Q: The target is YwiB, a beta-barrel protein from Oceanobacillus, or possibly one domain of it.

Target sequence: MQQNSEHVNITLKTLIFDLDSGDQETQEQTFTGEWTKKGDIDVLRYKEEVEEAGTIQNMIMIRPERVSIKRTGAIQMNQQFQLGQKTENIYQHMHGNIHMETFVESITFREDTTPRVLDMNYTMKLNGQIERKHQLELQFSTK

Starting binder, an 85-residue helical minibinder: MTELEKFLDFAKELIIFMRGLLDFRMILDVLIEKAEKMEDGKKLEEKLKEAKVEMYKEYKVVDAEVIKKLYEIVKKIVEEVKKEQ

Backbone model:
């Protein structure tokens, strides 16, 4: 049976704590895209147009204790957010490498509300030294 | 390719790559760390740290337009350092 998709408005908001300076910042992006529910899995798809880089196709999969974000097109990235686990990504460039570590402290998905809300708390460490705490909130609702 | 040109090439690719990580200030911290390790990178490092402070004051909410400005700021800094050498 083919799953039906619904058009959604998506708001992605991240509150970031810089542990060295004590400052915080908010990042916020909005998109329109598609939502499909398959059992316990919610799948969101949306596109980003990035000047000079082209189109990024995004897919977010929300599971009970795991979230994955896959980006294809202008960039290639697959982030795994697994509750209580460290995940790693390495970006190789001819003039330098970037090692990224993510540790997920909490994942909560509220699907009995409008909008539906995913909340994640995680830390991200870059090249072993640059550490930030992130509070990510993803909201989506049918148009 | 000079060391400053290599730095700018890396910065351009980093900004595109890390756009998806939703943390533009981490981009500046990576660039500052890279400048710190360059043999003649002290002035570059200092200017990038100043830029980080200025962006914190100016942009509390970061969107795609702020990320576009980041590359232009870094490029300007690299050009300033080149003229001083």
């Amino acid at each position: 049976m083919q799953q039906n998709s619904e058009h959604v408005n998506i708001t992605l908001k991240t509150l970031i704590f810089d542990l060295d300076s004590g400052d915080q910042e908010t990042q916020e992006q909005t998109f329109t895209g598609e939502w499909t529910k398959k059992g316990d899995i919610d799948v969101l798809r949306y596109k980003e147009e990035v000047e000079e880089a082209g189109t990024i196709q995004n897919m977010i999969m929300i599971r009970p204790e795991r979230v994955s974000i896959k980006r294809t097109g202008a960039i290639q990235m697959n982030q795994q957010f697994q509750l209580g686990q460290k995940t790693e990504n390495i970006y190789q460039h001819m003039h330098g490498n970037i090692h990224m570590e993510t540790f997920v402290e909490s994942i909560t998905f509220r699907e009995d509300t409008t909008p539906r809300v995913l909340d994640m708390n995680y830390t991200m460490k870059l090249n072993g030294q640059i550490e930030r705490k992130h509070q990510l909130e993803l909201q989506f609702s049918t148009k | 390719m000079t060391e400053l040109e290599k730095f700018l090439d890396f910065a351009k690719e980093l900004i595109i790559f890390m756009r998806g990580l939703l943390d533009f200030r981490m981009i500046l911290d990576v660039l500052i760390e890279k400048a710190e390790k360059m043999e003649d990178g002290k002035k570059l490092e200092e200017k990038l740290k100043e830029a980080k402070v200025e962006m914190y004051k100016e942009y509390k909410v970061v969107d795609a337009e702020v990320i576009k400005k980041l590359y232009e700021i870094v490029k300007k800094i690299v050009e300033e350092v080149k003229k001083e050498q």

What is the site like?

A: It is mostly beta strands with a few loops, mixing hydrophobic side chains with charged and polar ones. Every structure and outcome here is computed from models, and none is measured.

Q: Each mutant is compared with the baseline, the best design so far. Binder L21, in helix 1, rests against target M100 and M124. What does L21E do?

A: Predicted affinity is about the same, so the baseline stands. The glutamate hydrogen-bonds to target Q79, which may offset the lost hydrophobic packing.

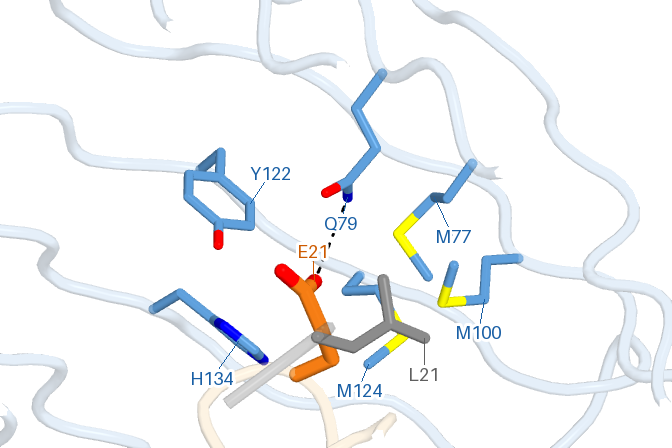
L21E near target Q79, M100 and M124, with the old side chain gray, the new one orange and target residues blue. Only one of the repeated predictions is pictured each time, with dashes for its possible hydrogen bonds; a bond that most other predictions lack is treated as absent in the text.

Q: K6, in helix 1, lies against target H95. What about K6T?

A: The calculation has no preference, and K6 stays. Threonine also reaches H95, so lysine's length and charge seem dispensable.

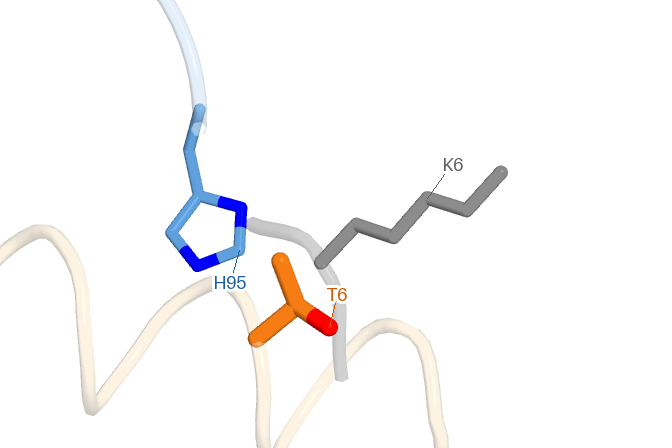
K6T beside target H95.

Q: And I16T, where the binder's helix 1 touches target I75?

A: The modelled interaction holds steady, and the mutation is set aside. Threonine keeps that contact, perhaps because it shares isoleucine's branched shape.

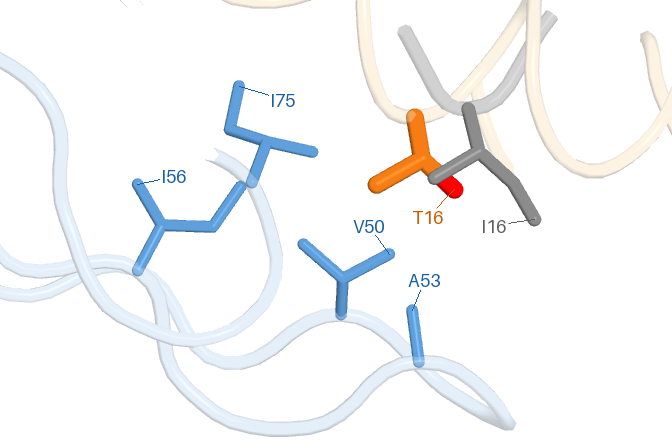
I16T among target V50, A53, I56 and I75.

Q: G20, in helix 1, only grazes target R71 and Q79. How does G20Q fare?

A: It is predicted to bind about equally, so glycine remains. Glutamine meets target L12 and hydrogen-bonds to Y46 and E48, but the cost of shedding water may cancel the gain.

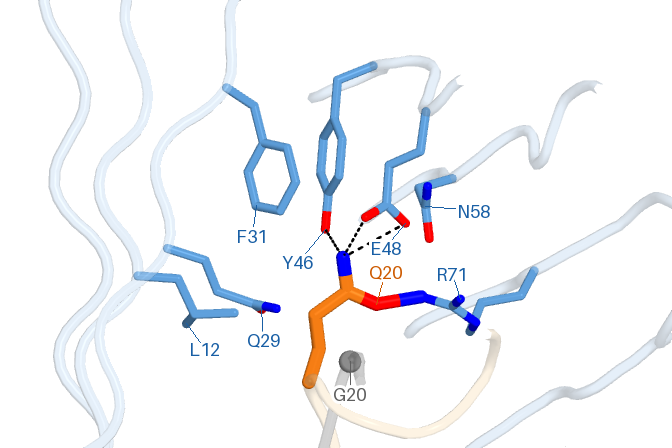
G20Q near target L12, Y46 and E48, with the old binder overlaid on the new pose.

Q: R25, in helix 2, forms a salt bridge with target E25. What happens with R25G?

A: Predicted affinity rises, and this becomes the baseline. The backbone at G25 hydrogen-bonds to target E25 and R132, while binder F24 gains packing and a backbone hydrogen bond with E25. Removing the side chain probably lets the main chain settle closer.

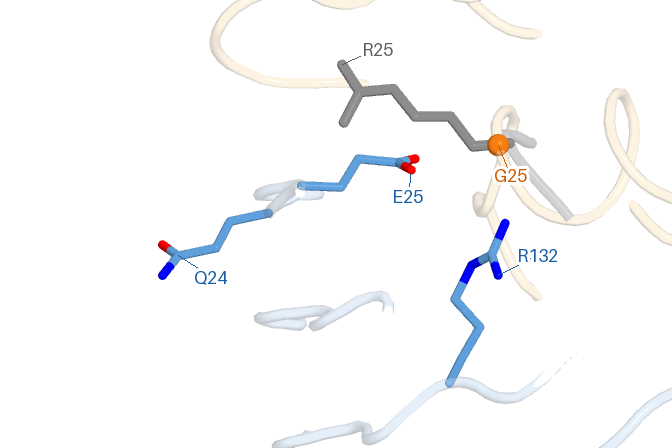
R25G with target Q24, E25 and R132.

Q: Binder loop residue D63 just brushes target E28. What about D63E?

A: This mutant is predicted to bind worse and is dropped. E63 finds no stable partner, and binder V62 loses contact with target E25. The longer acid may unsettle the loop beside an acidic strand.

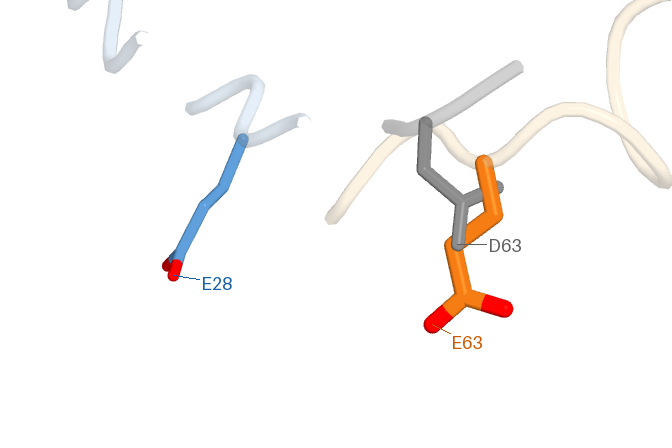
D63E near target E28.

Q: F17, in helix 1, sits against target M77, Y91 and M100. What does F17I do?

A: Predicted binding hardly moves, so F17 stays. Isoleucine retains M77 and Y91, while binder M18 picks up M77 and M100, possibly covering for the missing ring.

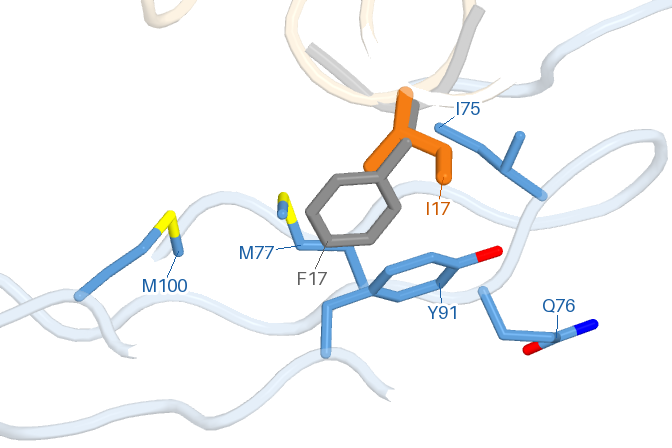
F17I among target M77, Y91 and M100.

Q: Binder I16 now touches target A53. How about I16L?

A: The calculation rates the two alike, leaving the baseline as it is. Leucine touches both target A53 and I75. Given the threonine result, this position appears tolerant.

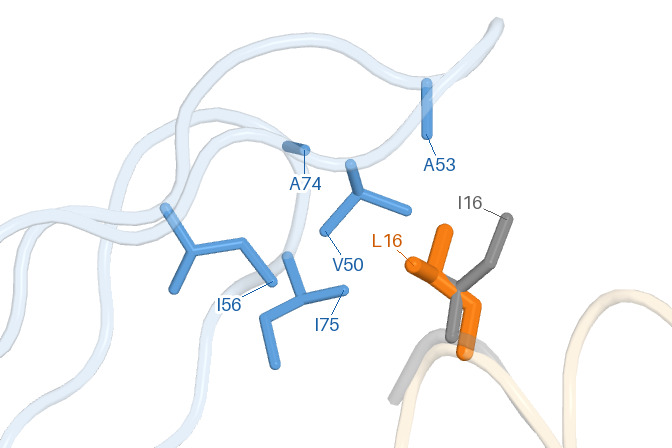
I16L near target A53 and I75.

Q: On this baseline, binder L21 contacts target M77. What does L21E do here?

A: The modelled interaction gets stronger, and L21E joins R25G in the baseline. E21 lies along target R71 and forms a salt bridge with it, while binder M18 gains target M77 and Y91. The same mutation is neutral without R25G, which suggests that the glycine shifts the fit enough for the charges to pair.

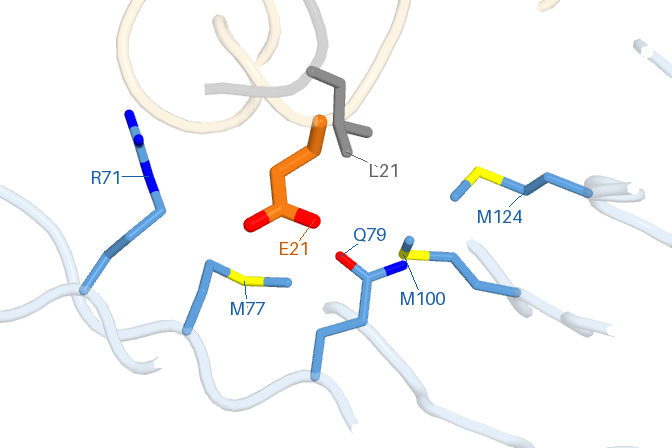
L21E with target R71, M77 and Q79.

Q: E33, in helix 2, makes glancing contact with target N127, Q129 and I130. And E33D?

A: Predicted affinity falls, so E33 is retained. Aspartate skims only Q129, and hydrogen bonds vanish from binder E13 to target H93 and from binder Y56 to target R132. Reach may matter, though the local contacts don't explain those distant losses.

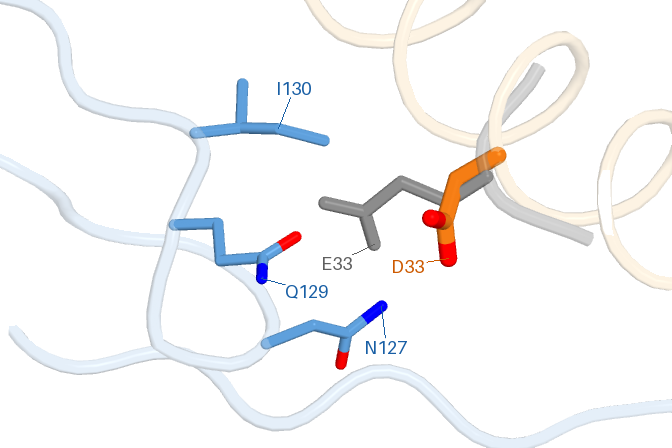
E33D near target N127, Q129 and I130.

Q: E13, in helix 1, leans on target H93 and hydrogen-bonds to it. What about E13D?

A: It is predicted to stabilize the complex and enters the baseline. Aspartate keeps both interactions. Binder L14 gains target Y91, and binder F17 gains target I56 and a backbone hydrogen bond to R71. The shorter side chain plausibly draws the helix inward.

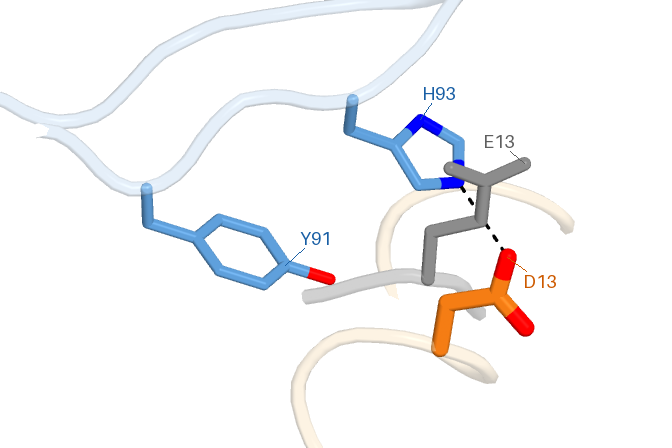
E13D beside target Y91 and H93.

Q: M26, in helix 2, nestles among target M124, L126, I130 and R132. How does M26L fare?

A: Predicted affinity falls sharply, and methionine stays. Leucine holds only L126 and R132, and binder F17 changes partners, losing its bond to target R71. A branched side chain probably cannot thread into the space that flexible methionine fills.

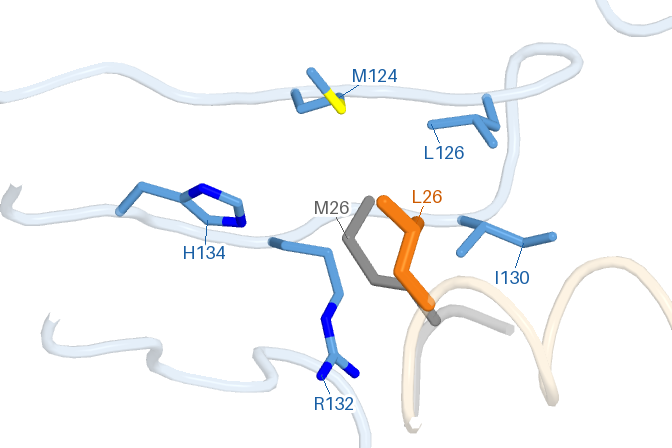
M26L among target M124, L126, I130 and R132.

Q: F10, in helix 1, covers target H93, H95, G96 and I98. What does F10T do?

A: The calculation strongly disfavors it, so F10 remains. Threonine scarcely reaches the two histidines, and binder D13 loses its hydrogen bond to H93. The large ring seems to anchor this part of the helix.

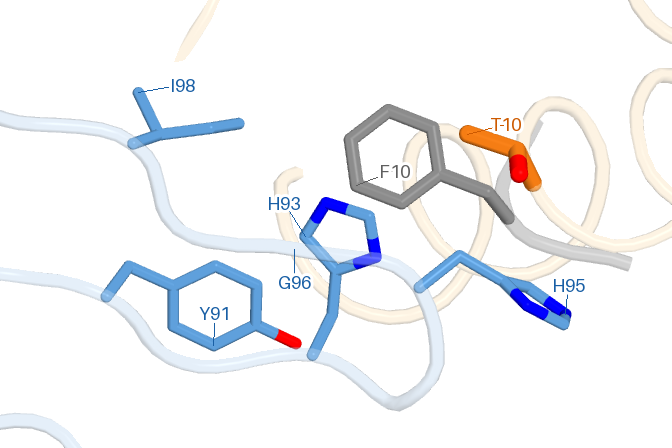
F10T with target H93, H95, G96 and I98.

Q: Binder loop residue D23 touches target I16 and the like-charged E25, and forms a salt bridge with target R132. What about D23G?

A: The mutant is predicted to bind better and becomes the baseline. Glycine itself makes little contact, but binder G25 regains its backbone bond to target E25, and binder E21 settles against target R71. Relief from repulsion, or a freer backbone, may outweigh the lost salt bridge.

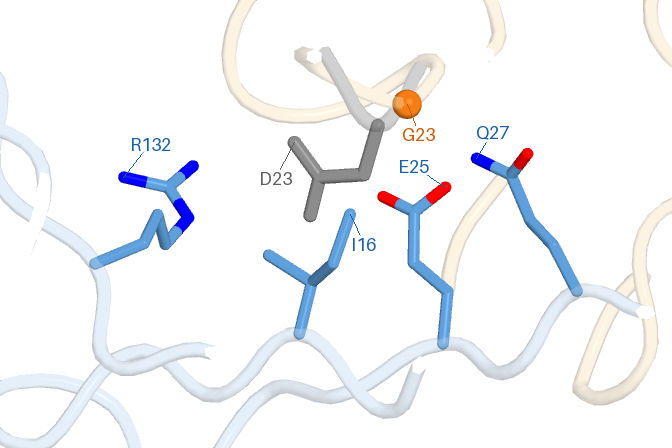
D23G near target I16, E25, Q27 and R132.

Q: K60, in a binder loop, hydrogen-bonds through its backbone to target T26. And K60A?

A: Predicted affinity is essentially unchanged, and K60 is kept. Alanine preserves the bond between the two backbones, so the side chain likely adds little.

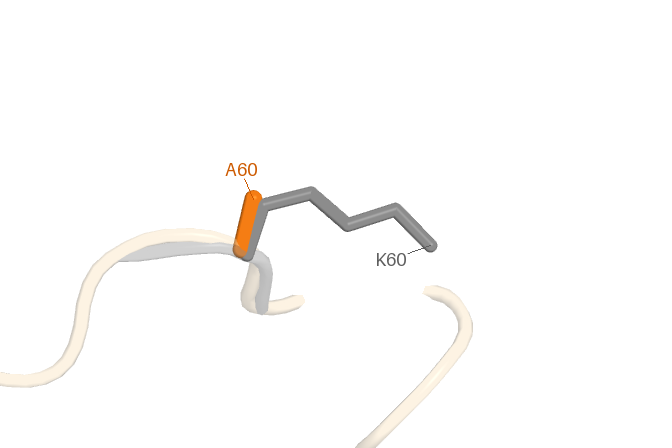
K60A, with no target residue close enough to draw.

Q: D9, in helix 1, rests on target H95. What happens with D9A?

A: The calculation is indifferent, and the baseline stands. Alanine only brushes target H93 and H95, suggesting that the aspartate's contact is peripheral.

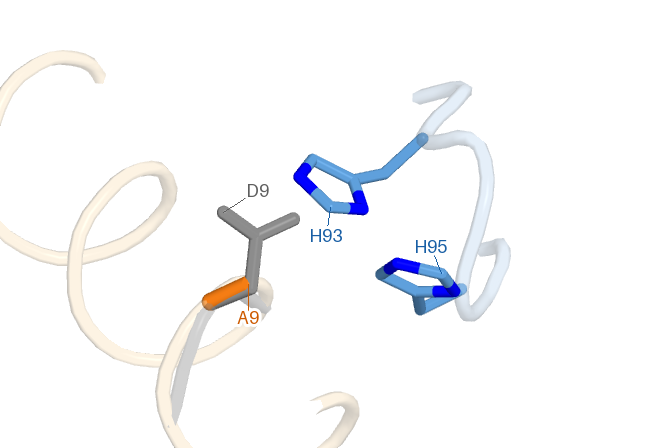
D9A near target H93 and H95.

Q: Binder loop residue V62 touches target Q27 and pairs backbones with target T26. What about V62K?

A: It is predicted to destabilize the complex and is discarded. Lysine makes no lasting contact, and binder K60 also loses its backbone pairing with T26. Valine's preference for extended conformations may hold the loop along the strand.

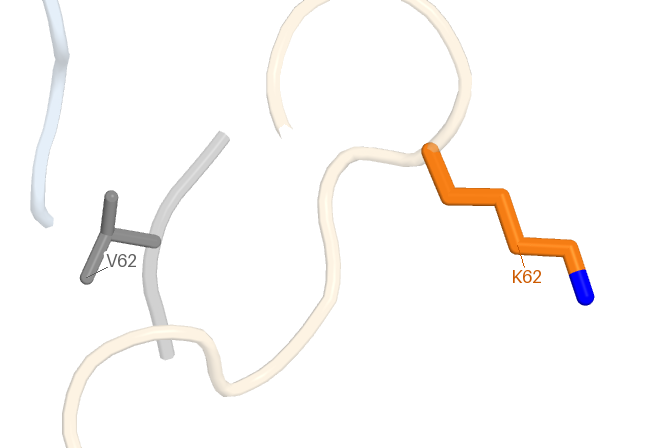
V62K, with the old binder overlaid on the new pose and no target residue close enough to draw.

Q: Binder G20 now lightly touches target Q27 and Q29. What does G20H do?

A: The modelled interaction is about as strong, so glycine stays. Histidine hydrogen-bonds to both glutamines, but packing is lost between binder I16 and target V50, and between binder E21 and target R71. These changes may cancel.

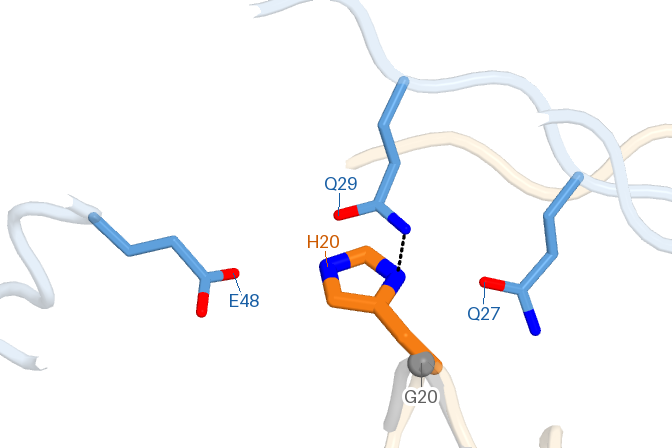
G20H with target Q27, Q29 and E48.

Q: Which design is best overall?

A: The one carrying E13D, L21E, D23G and R25G. It is predicted to bind far better than the start, with a confidently modelled interface.

Its sequence: MTELEKFLDFAKDLIIFMRGELGFGMILDVLIEKAEKMEDGKKLEEKLKEAKVEMYKEYKVVDAEVIKKLYEIVKKIVEEVKKEQ

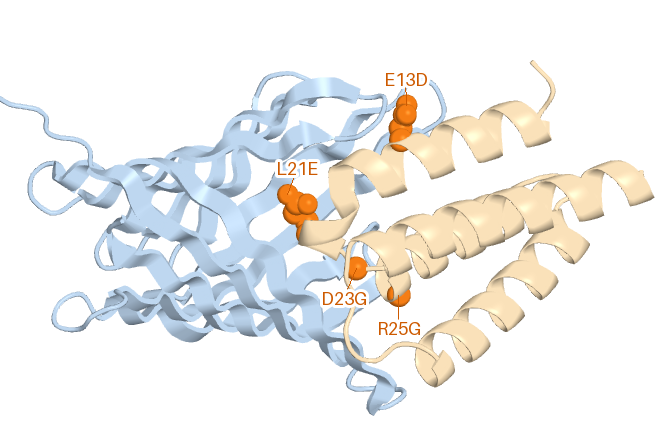
The final complex, with the target pale blue, the binder pale orange and side chains that differ from the start as orange spheres.

Q: What does this target want from a binder?

A: The predictions favor two hydrophobic anchors: an aromatic ring at binder position 10, over target H93, H95, G96 and I98, and methionine at 26, reaching target M124, L126 and I130. Around them, they favor a short acid at 13 for target H93, the longer glutamate at 33 near target N127, and glutamate at 21 for target R71 once G25 is present.

They also favor letting the binder's backbone meet the strand that carries target E25, T26 and Q27, with glycines at 23 and 25 and valine at 62. Binder positions 6, 9, 16, 17, 20 and 60 tolerate the mutations tried, and extra hydrogen bonds at 20 bring no predicted gain. The calculation argues against lysine at 62, a longer acid at 63, a shorter one at 33 and, above all, threonine at 10 or leucine at 26.